# Reshaping a nanobody against a Tumebacillus single-stranded DNA-binding protein

The target is a single-stranded DNA-binding protein from Tumebacillus, possibly just one domain of it.

Target sequence: MNQTKVQVEGVLLSDPFPYNSFEEGQEIYLAKFCPNEPLKVLEGSHVQELFLHLGLKLPTGLTEGQRVSVVGALTERRMVTRSGKVSRSGVFQIIVEDLQPAKTE

Starting nanobody, numbered sequentially along the chain: QVQLQESGGGLVQPGGSLRLSCAASGSVSSDDYMGWYRQAPGKQREPVAISLTEGRAIYAEPVKGRFTISRDNAQNKVYLQMNSLKPEDTAVYYCWLLDRETGDQSWGQGTQVTVSS

Predicted structure:
């Protein structure tokens, strides 16, 4: 309910890839993303890298190195093992609502 | 932490077959995804086939029915059997691994597959 909406530009650090968190039930697509400026994720905490949650279908036209403008909901992403144990904390994502190419120079 | 080594690429005529192999070493778990991406000249890299856990796999639409991915968890290897090859399949094929506990990706150096008369 209390989701933080963001609009940020940056660069993809990976191609889209499938991922299954055992909690989600089916594969989603993620990509790694580096915003132009460190993105505030918590009071006093910023990140230079986070995931984009691209939905349930393989997106077309996205590749590592591409600059994009992203609008979406910033949330923490739990990285878990098969048993449901948290394998990595402090990992963040933007659940993408809109993604557009950004101008490159 | 994870090193991937591909083999099996080469030149083949249209309609032919090739089998790619990839050996993973380092910190590899049977829960990790392994698979293959490819990049043709002038094109974006794209997923081809990904071995998920428990026998499930994802295939790109252009290769369905022609390519088969398989995995040997005991040896940390993944294989791509490519049948009915077409010139459109010409690309550098990269082995890929996703550490499912960390979300970290690893890539091989790539192996060239050329399908030409």
């Amino acid at each position: 309910m209390n989701q933080t909406k963001v609009q940020v530009e940056g660069v993809l650090l990976s191609d889209p890839f499938p991922y299954n968190s055992f909690e989600e039930g089916q594969e989603i697509y993620l990509a790694k993303f580096c915003p132009n400026e460190p993105l505030k994720v918590l009071e006093g905490s910023h990140v230079q890298e986070l995931f984009l949650h691209l939905g349930l279908k393989l997106p077309t036209g996205l590749t590592e190195g591409q600059r994009v403008s992203v609008v979406g909901a910033l949330t923490e992403r739990r990285m878990v093992t098969r048993s449901g144990k948290v394998s990595r904390s402090g990992v963040f994502q933007i659940i993408v609502e809109d993604l557009q190419p950004a101008k490159t120079e | 932490q994870v090193q991937l080594q591909e083999s099996g690429g080469g030149l083949v005529q249209p309609g032919g077959s090739l089998r790619l192999s990839c050996a993973a070493s380092g910190s590899v778990s049977s829960d990790d995804y392994m698979g293959w991406y490819r990049q043709a000249p002038g094109k974006q890299r794209e997923p081809v086939a990904i071995s998920l856990t428990e026998g499930r796999a994802i295939y790109a639409e252009p290769v369905k029915g022609r390519f088969t991915i398989s995995r040997d968890n005991a040896q940390n290897k993944v294989y791509l059997q490519m049948n009915s090859l077409k010139p459109e399949d010409t690309a550098v094929y990269y082995c890929w691994l996703l550490d499912r506990e960390t979300g970290d990706q690893s890539w091989g150096q790539g192996t060239q597959v050329t399908v030409s008369s």

All structures and changes in binding described here are computed predictions, and none is confirmed by experiment.

## L52R

What does arginine do at the binder's CDR2 position 52? L52R is predicted to be deleterious. Leucine packs against target E27, and the variant has no reliable pose. An acidic neighbour might seem to invite arginine, but binder R56 already pairs with it, so a second long cation may crowd the site.

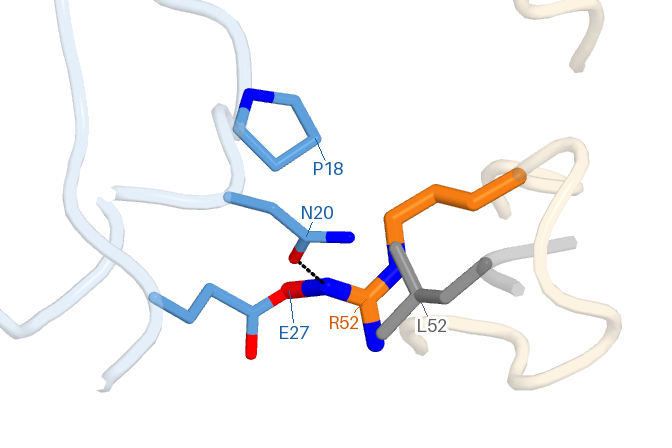
L52R near target P18, N20 and E27, with the old side chain gray, the new one orange and target residues blue. These views use one predicted model apiece and draw its polar contacts as dashes; the text follows the consensus of the predictions, so the two can differ.

## Y33R

How does arginine fare at CDR1 position 33? The prediction is strongly deleterious. Tyrosine lies against target P18 and Y19 and hydrogen-bonds to the backbone of N20. With arginine the complex cannot be placed with confidence, perhaps because this uncharged stretch accommodates a charge poorly.

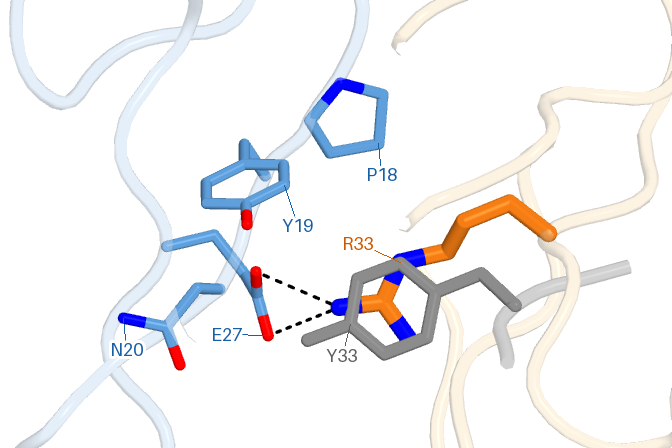
Y33R near target P18, Y19, N20 and E27.

## R56G

What if CDR2 position 56 loses its side chain? R56G is predicted to be deleterious. Glycine cannot make the salt bridge to target E27 and may also loosen the loop. No dependable binding mode emerges.

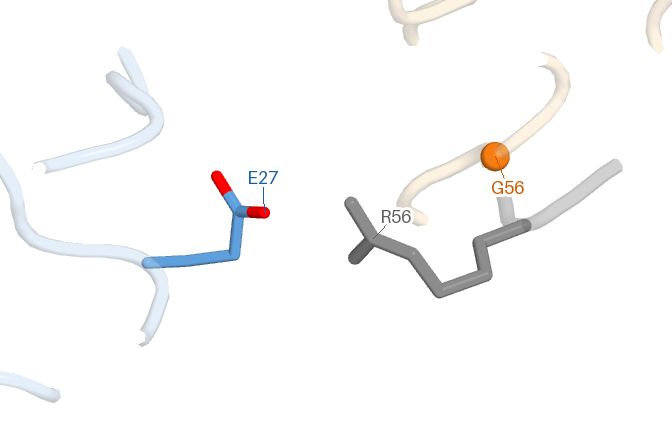
R56G beside target E27.

## R100D

What follows from reversing the charge at CDR3 position 100? The predicted effect is deleterious. R100 hydrogen-bonds through its backbone to target Y19, bonds to the N20 backbone and rests against N20 and F22. The variant's placement is uncertain, and aspartate is probably too short to take over in this arrangement.

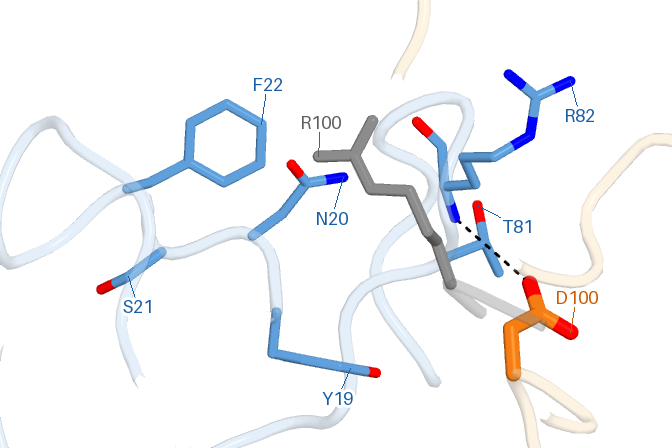
R100D with target Y19, N20, F22 and R82.

## R100I+E101D+Q105F

How do these substitutions in CDR3 work together? They are predicted to be deleterious. The binder shifts, and I100 meets target Y19, M79 and T81 without arginine's hydrogen bonds. D101 still bonds to target S87 but leaves T81, while F105 adds target S14 and K32 to the existing F17 contact. CDR1 also gains backbone bonds to target R82. The lost bonds may outweigh these gains, but no substitution can be singled out.

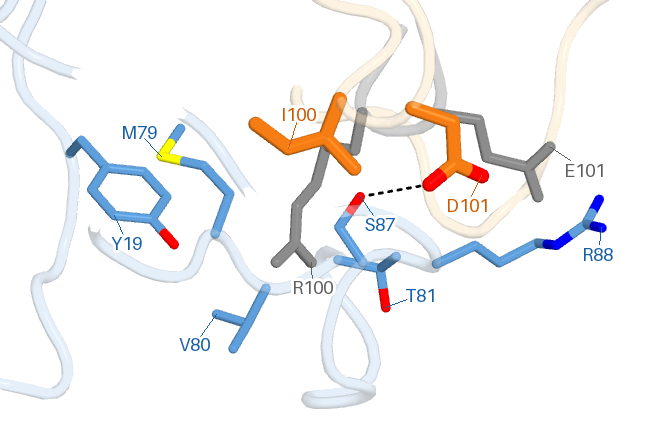
R100I and E101D near target Y19, M79, T81 and S87, with the old binder laid onto the new pose.

## Y33L+E101K+G103M

What about leucine in CDR1 with lysine and methionine in CDR3? This variant is predicted to be strongly deleterious, and its pose is unresolved. Leucine lacks Y33's hydrogen-bonding group, lysine reverses the charge of a residue touching target T81 and S87, and methionine adds bulk where glycine grazes target F17, F51 and M79. Any of these could contribute.

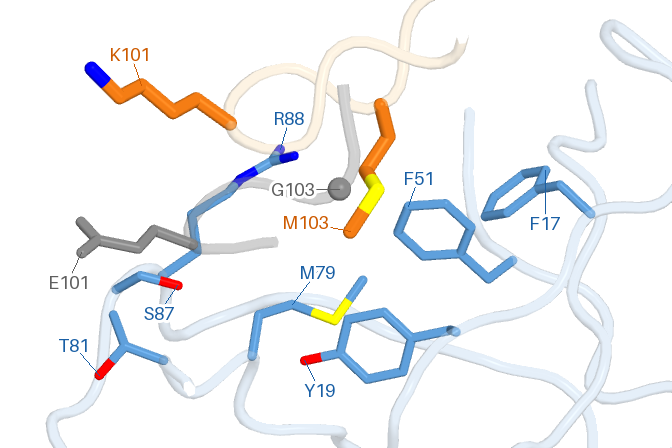
G103M and E101K near target F17, F51, M79, T81 and S87.

## Y33Q

How does glutamine fare at position 33? Y33Q is predicted to be beneficial and becomes the best design so far. Glutamine keeps the contact with target Y19 and hydrogen-bonds to the backbones of both P18 and N20. Binder T53 gains contacts with target N20, F22 and R82, although Y37, R45 and I58 each lose an interaction. A neutral amide seems to suit this exposed backbone better than tyrosine or arginine.

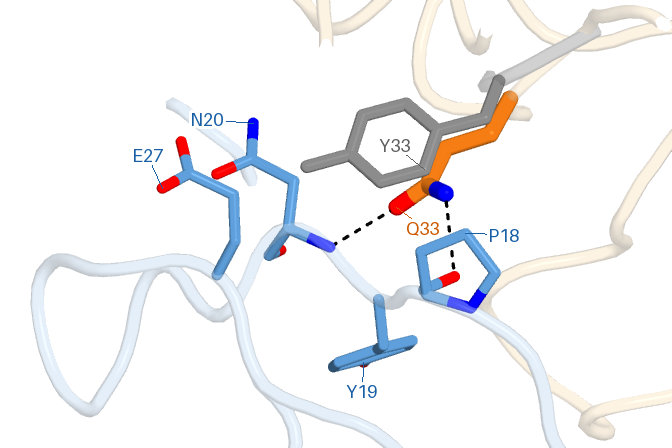
Y33Q near target P18, Y19, N20 and E27.

## R100D with Q33 in place

What does aspartate at 100 do in this new setting? It is predicted to be strongly deleterious. Here R100 packs against target Y19 and F22 and hydrogen-bonds to Y19 and the backbones of N20 and V80. Aspartate probably cannot span these sites, and no convincing pose is found.

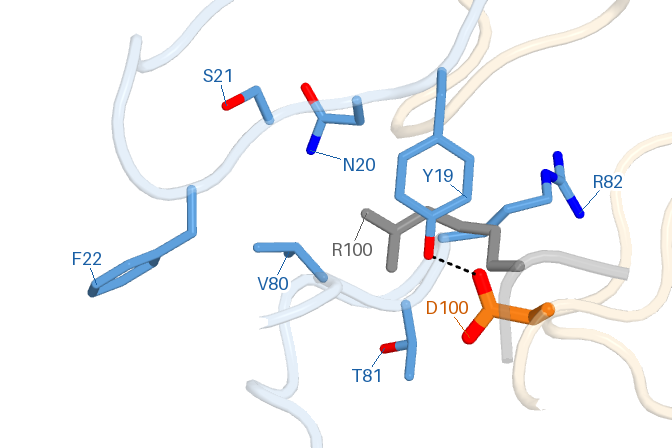
R100D with target Y19, N20, F22 and V80.

## G103F

What happens when CDR3 position 103 gains a ring? The prediction is neutral, so glycine stays. Phenylalanine turns glancing contacts into packing against target F17, Y19, F51 and M79, and binder I58 regains target P18. However, binder Q44 leaves target T63 and T53 loses its bond to target N20, which may cancel the gain.

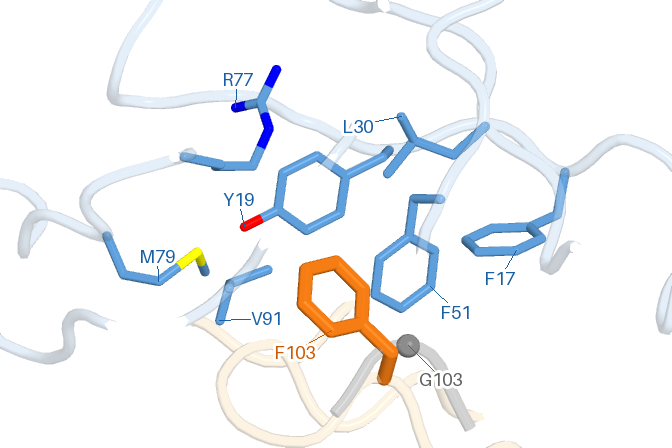
G103F among target F17, Y19, F51 and M79.

## R56A+R100K+D104E

What comes of alanine in CDR2 plus conservative swaps in CDR3? The combination is predicted to be strongly deleterious, with no trustworthy pose. Alanine cannot keep R56's bonds to target N20 and E27. Lysine offers fewer hydrogen-bond donors than R100, and glutamate lengthens the side chain paired with target K32. The earlier R56G result makes position 56 a suspect, without isolating it.

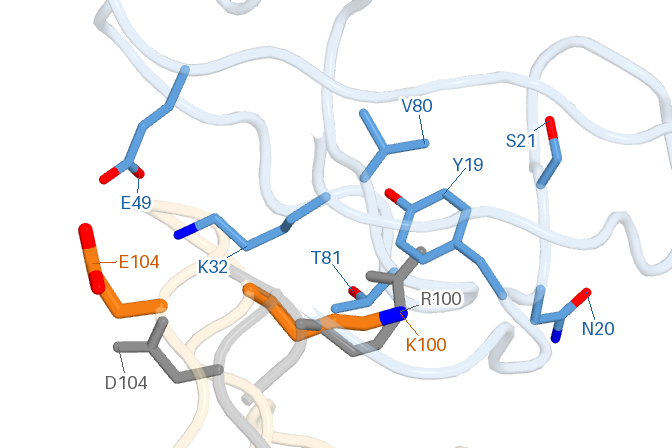
R100K and D104E near target Y19, N20, K32 and V80.

## D31Y

What does tyrosine do at CDR1 position 31? D31Y is predicted to be beneficial and joins Q33 in the best design so far. Aspartate's salt bridge with target R82 and contact with F22 give way to packing against S83 and G84. Binder S27 and S29 now hydrogen-bond to target R82, while T53 loses packing and R100 loses a bond to target Y19. Fitting CDR1 against this loop may matter more than the charge pair.

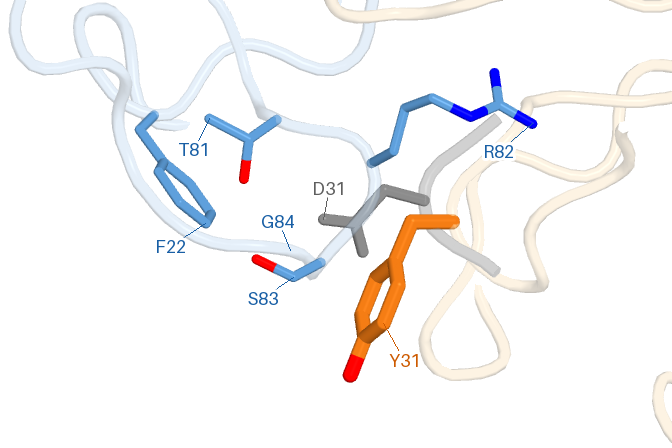
D31Y near target F22, R82, S83 and G84.

## L52V+R100D+G103W

What if valine, aspartate and tryptophan arrive together? The variant is predicted to be beneficial, and all three substitutions enter the best design so far.

The pose shifts. W103 packs against target F17, F51, M79 and T81, and its backbone bonds to K32. Position 100 leaves target Y19 and N20, with aspartate lying against T81 and R82 and bonding to the R82 and S83 backbones. V52 gives up leucine's hold on target N20 and only brushes E27. Binder Y31 takes over contact with target R82 from S27 and S29, and Y37 engages target D15 and P16.

R100D alone is predicted to be deleterious in both earlier settings, so its value appears to depend on its neighbours. Tryptophan may anchor a pose that suits aspartate, but credit belongs to the combination.

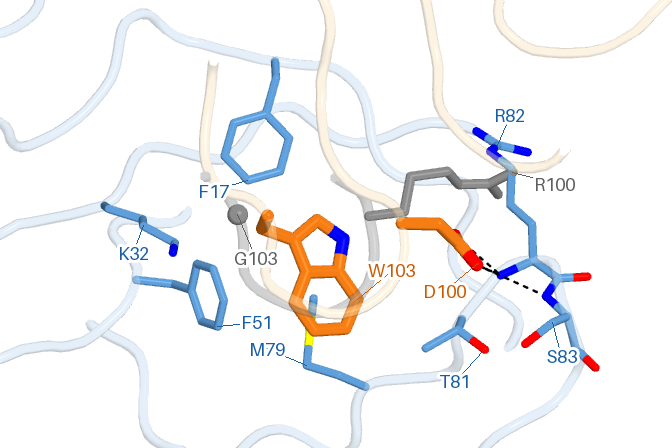
R100D and G103W near target F17, F51, M79, R82 and S83, with the old binder laid onto the new pose.

## T102Y

How does a ring fare at CDR3 position 102? T102Y is predicted to be neutral and is not kept. Both residues bond to target K32 through their backbone, which probably makes the side chain secondary. Binder D100 gains a bond to target S83, while E101 loses packing against target K85.

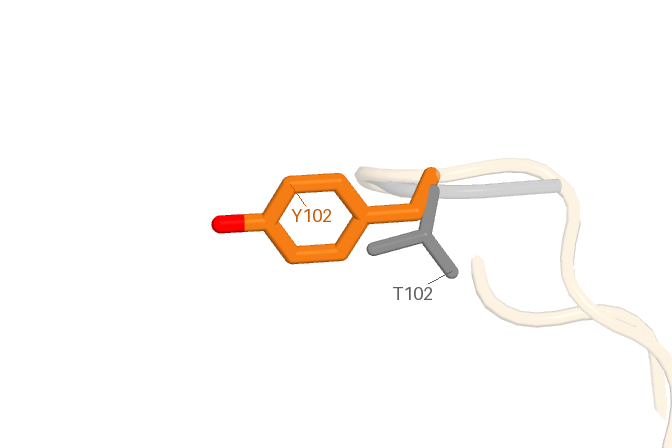
T102Y, with no target residue close enough to draw.

## Y59I

What does isoleucine change at CDR2 position 59? The predicted effect is neutral, and tyrosine remains. It only skims target L58, and isoleucine makes no lasting contact, so little seems at stake. Binder W103 picks up target Y19 without evident benefit.

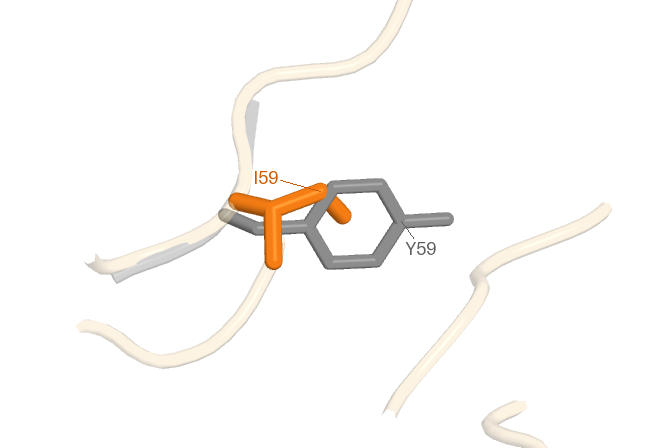
Y59I, with no target residue close enough to draw.

## D104N

What if CDR3 position 104 loses its charge? D104N is predicted to be neutral and is set aside. The salt bridge with target K32 becomes a hydrogen bond, suggesting that a polar partner is enough.

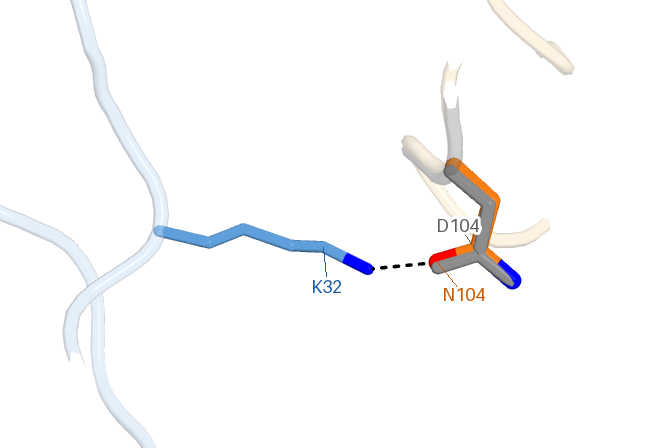
D104N beside target K32.

## I58V+E101M+T102E

How does trimming CDR2 combine with moving a CDR3 charge? The prediction is neutral, leaving the best design so far unchanged. V58 largely withdraws from target P18, but binder V52 moves against it. M101 keeps the packing on target K85 without the salt bridge, E102 keeps the backbone bond to target K32, and D100 gains a bond to target S83. Small losses and gains may balance.

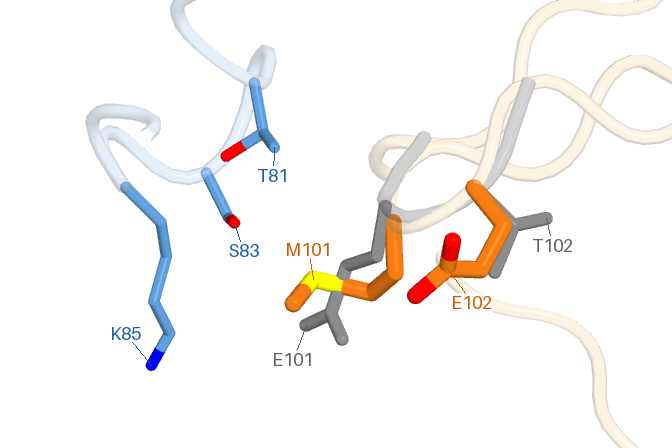
E101M and T102E near target T81, S83 and K85.

## T53N

What does an amide do at CDR2 position 53? T53N is predicted to be neutral and is not carried forward. Threonine rests against target R82 while asparagine hardly reaches it, so this contact probably contributes little.

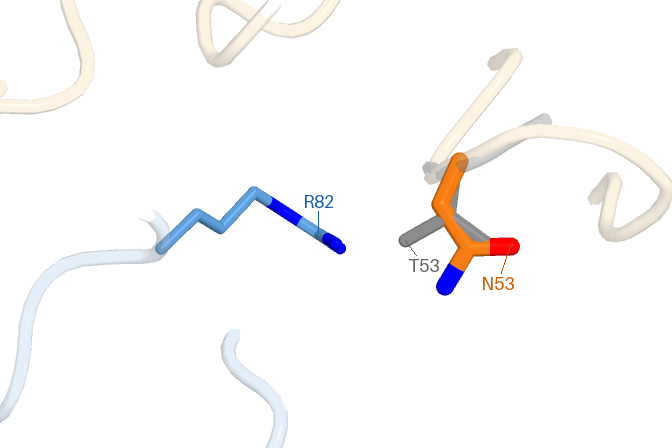
T53N beside target R82.

## V52I

What does one more carbon do at position 52? It is predicted to be neutral, so valine stays. Isoleucine firms up valine's slight contacts with target E27 and R82, yet this pose seems to tolerate either size.

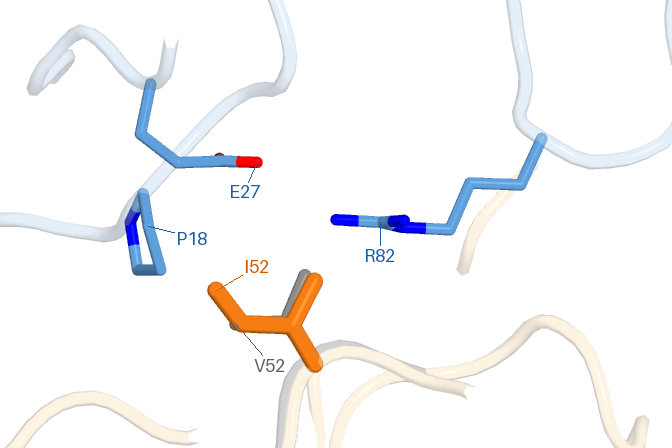
V52I near target P18, E27 and R82.

## What this target wants from a binder

The best design overall carries D31Y+Y33Q+L52V+R100D+G103W. It is predicted to bind far better than the start, with a confidently modelled interface.

Final sequence: QVQLQESGGGLVQPGGSLRLSCAASGSVSSYDQMGWYRQAPGKQREPVAISVTEGRAIYAEPVKGRFTISRDNAQNKVYLQMNSLKPEDTAVYYCWLLDDETWDQSWGQGTQVTVSS

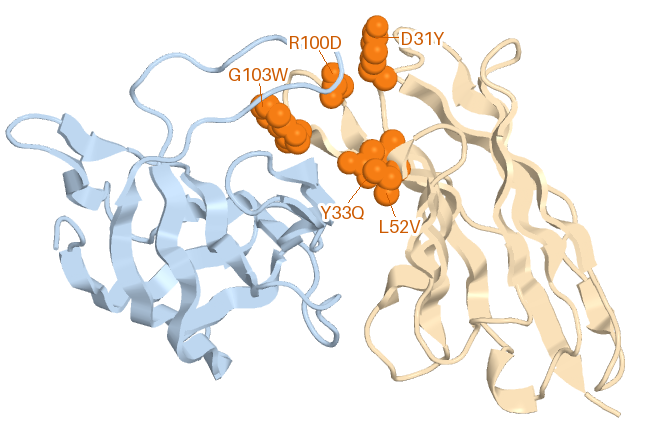
The final complex, with the target pale blue, the binder pale orange and side chains that differ from the start as orange spheres.

The predictions favor a neutral amide at binder position 33, bonding to the target backbone at P18, and tyrosine at 31 against the target's R82–S83 loop. They favor tryptophan at 103 over target F17, F51 and M79 as part of a set with aspartate at 100 and valine at 52, where isoleucine also serves. Arginine at 56 remains the preferred partner for target E27, and either aspartate or asparagine at 104 suits target K32.

Binder W96 and L98 cover target F17, I50 meets P18, and framework Y37 and R45 engage D15, although no variant tests these binder residues. Positions 53, 58, 59, 101 and 102 tolerate the substitutions tried in the final pose.

The predictions argue against arginine at 33 or 52, stripping the side chain from 56, and introducing aspartate at 100 on its own. Added contacts do not necessarily improve predicted binding, and a substitution has to be judged together with the pose and neighbours that accompany it.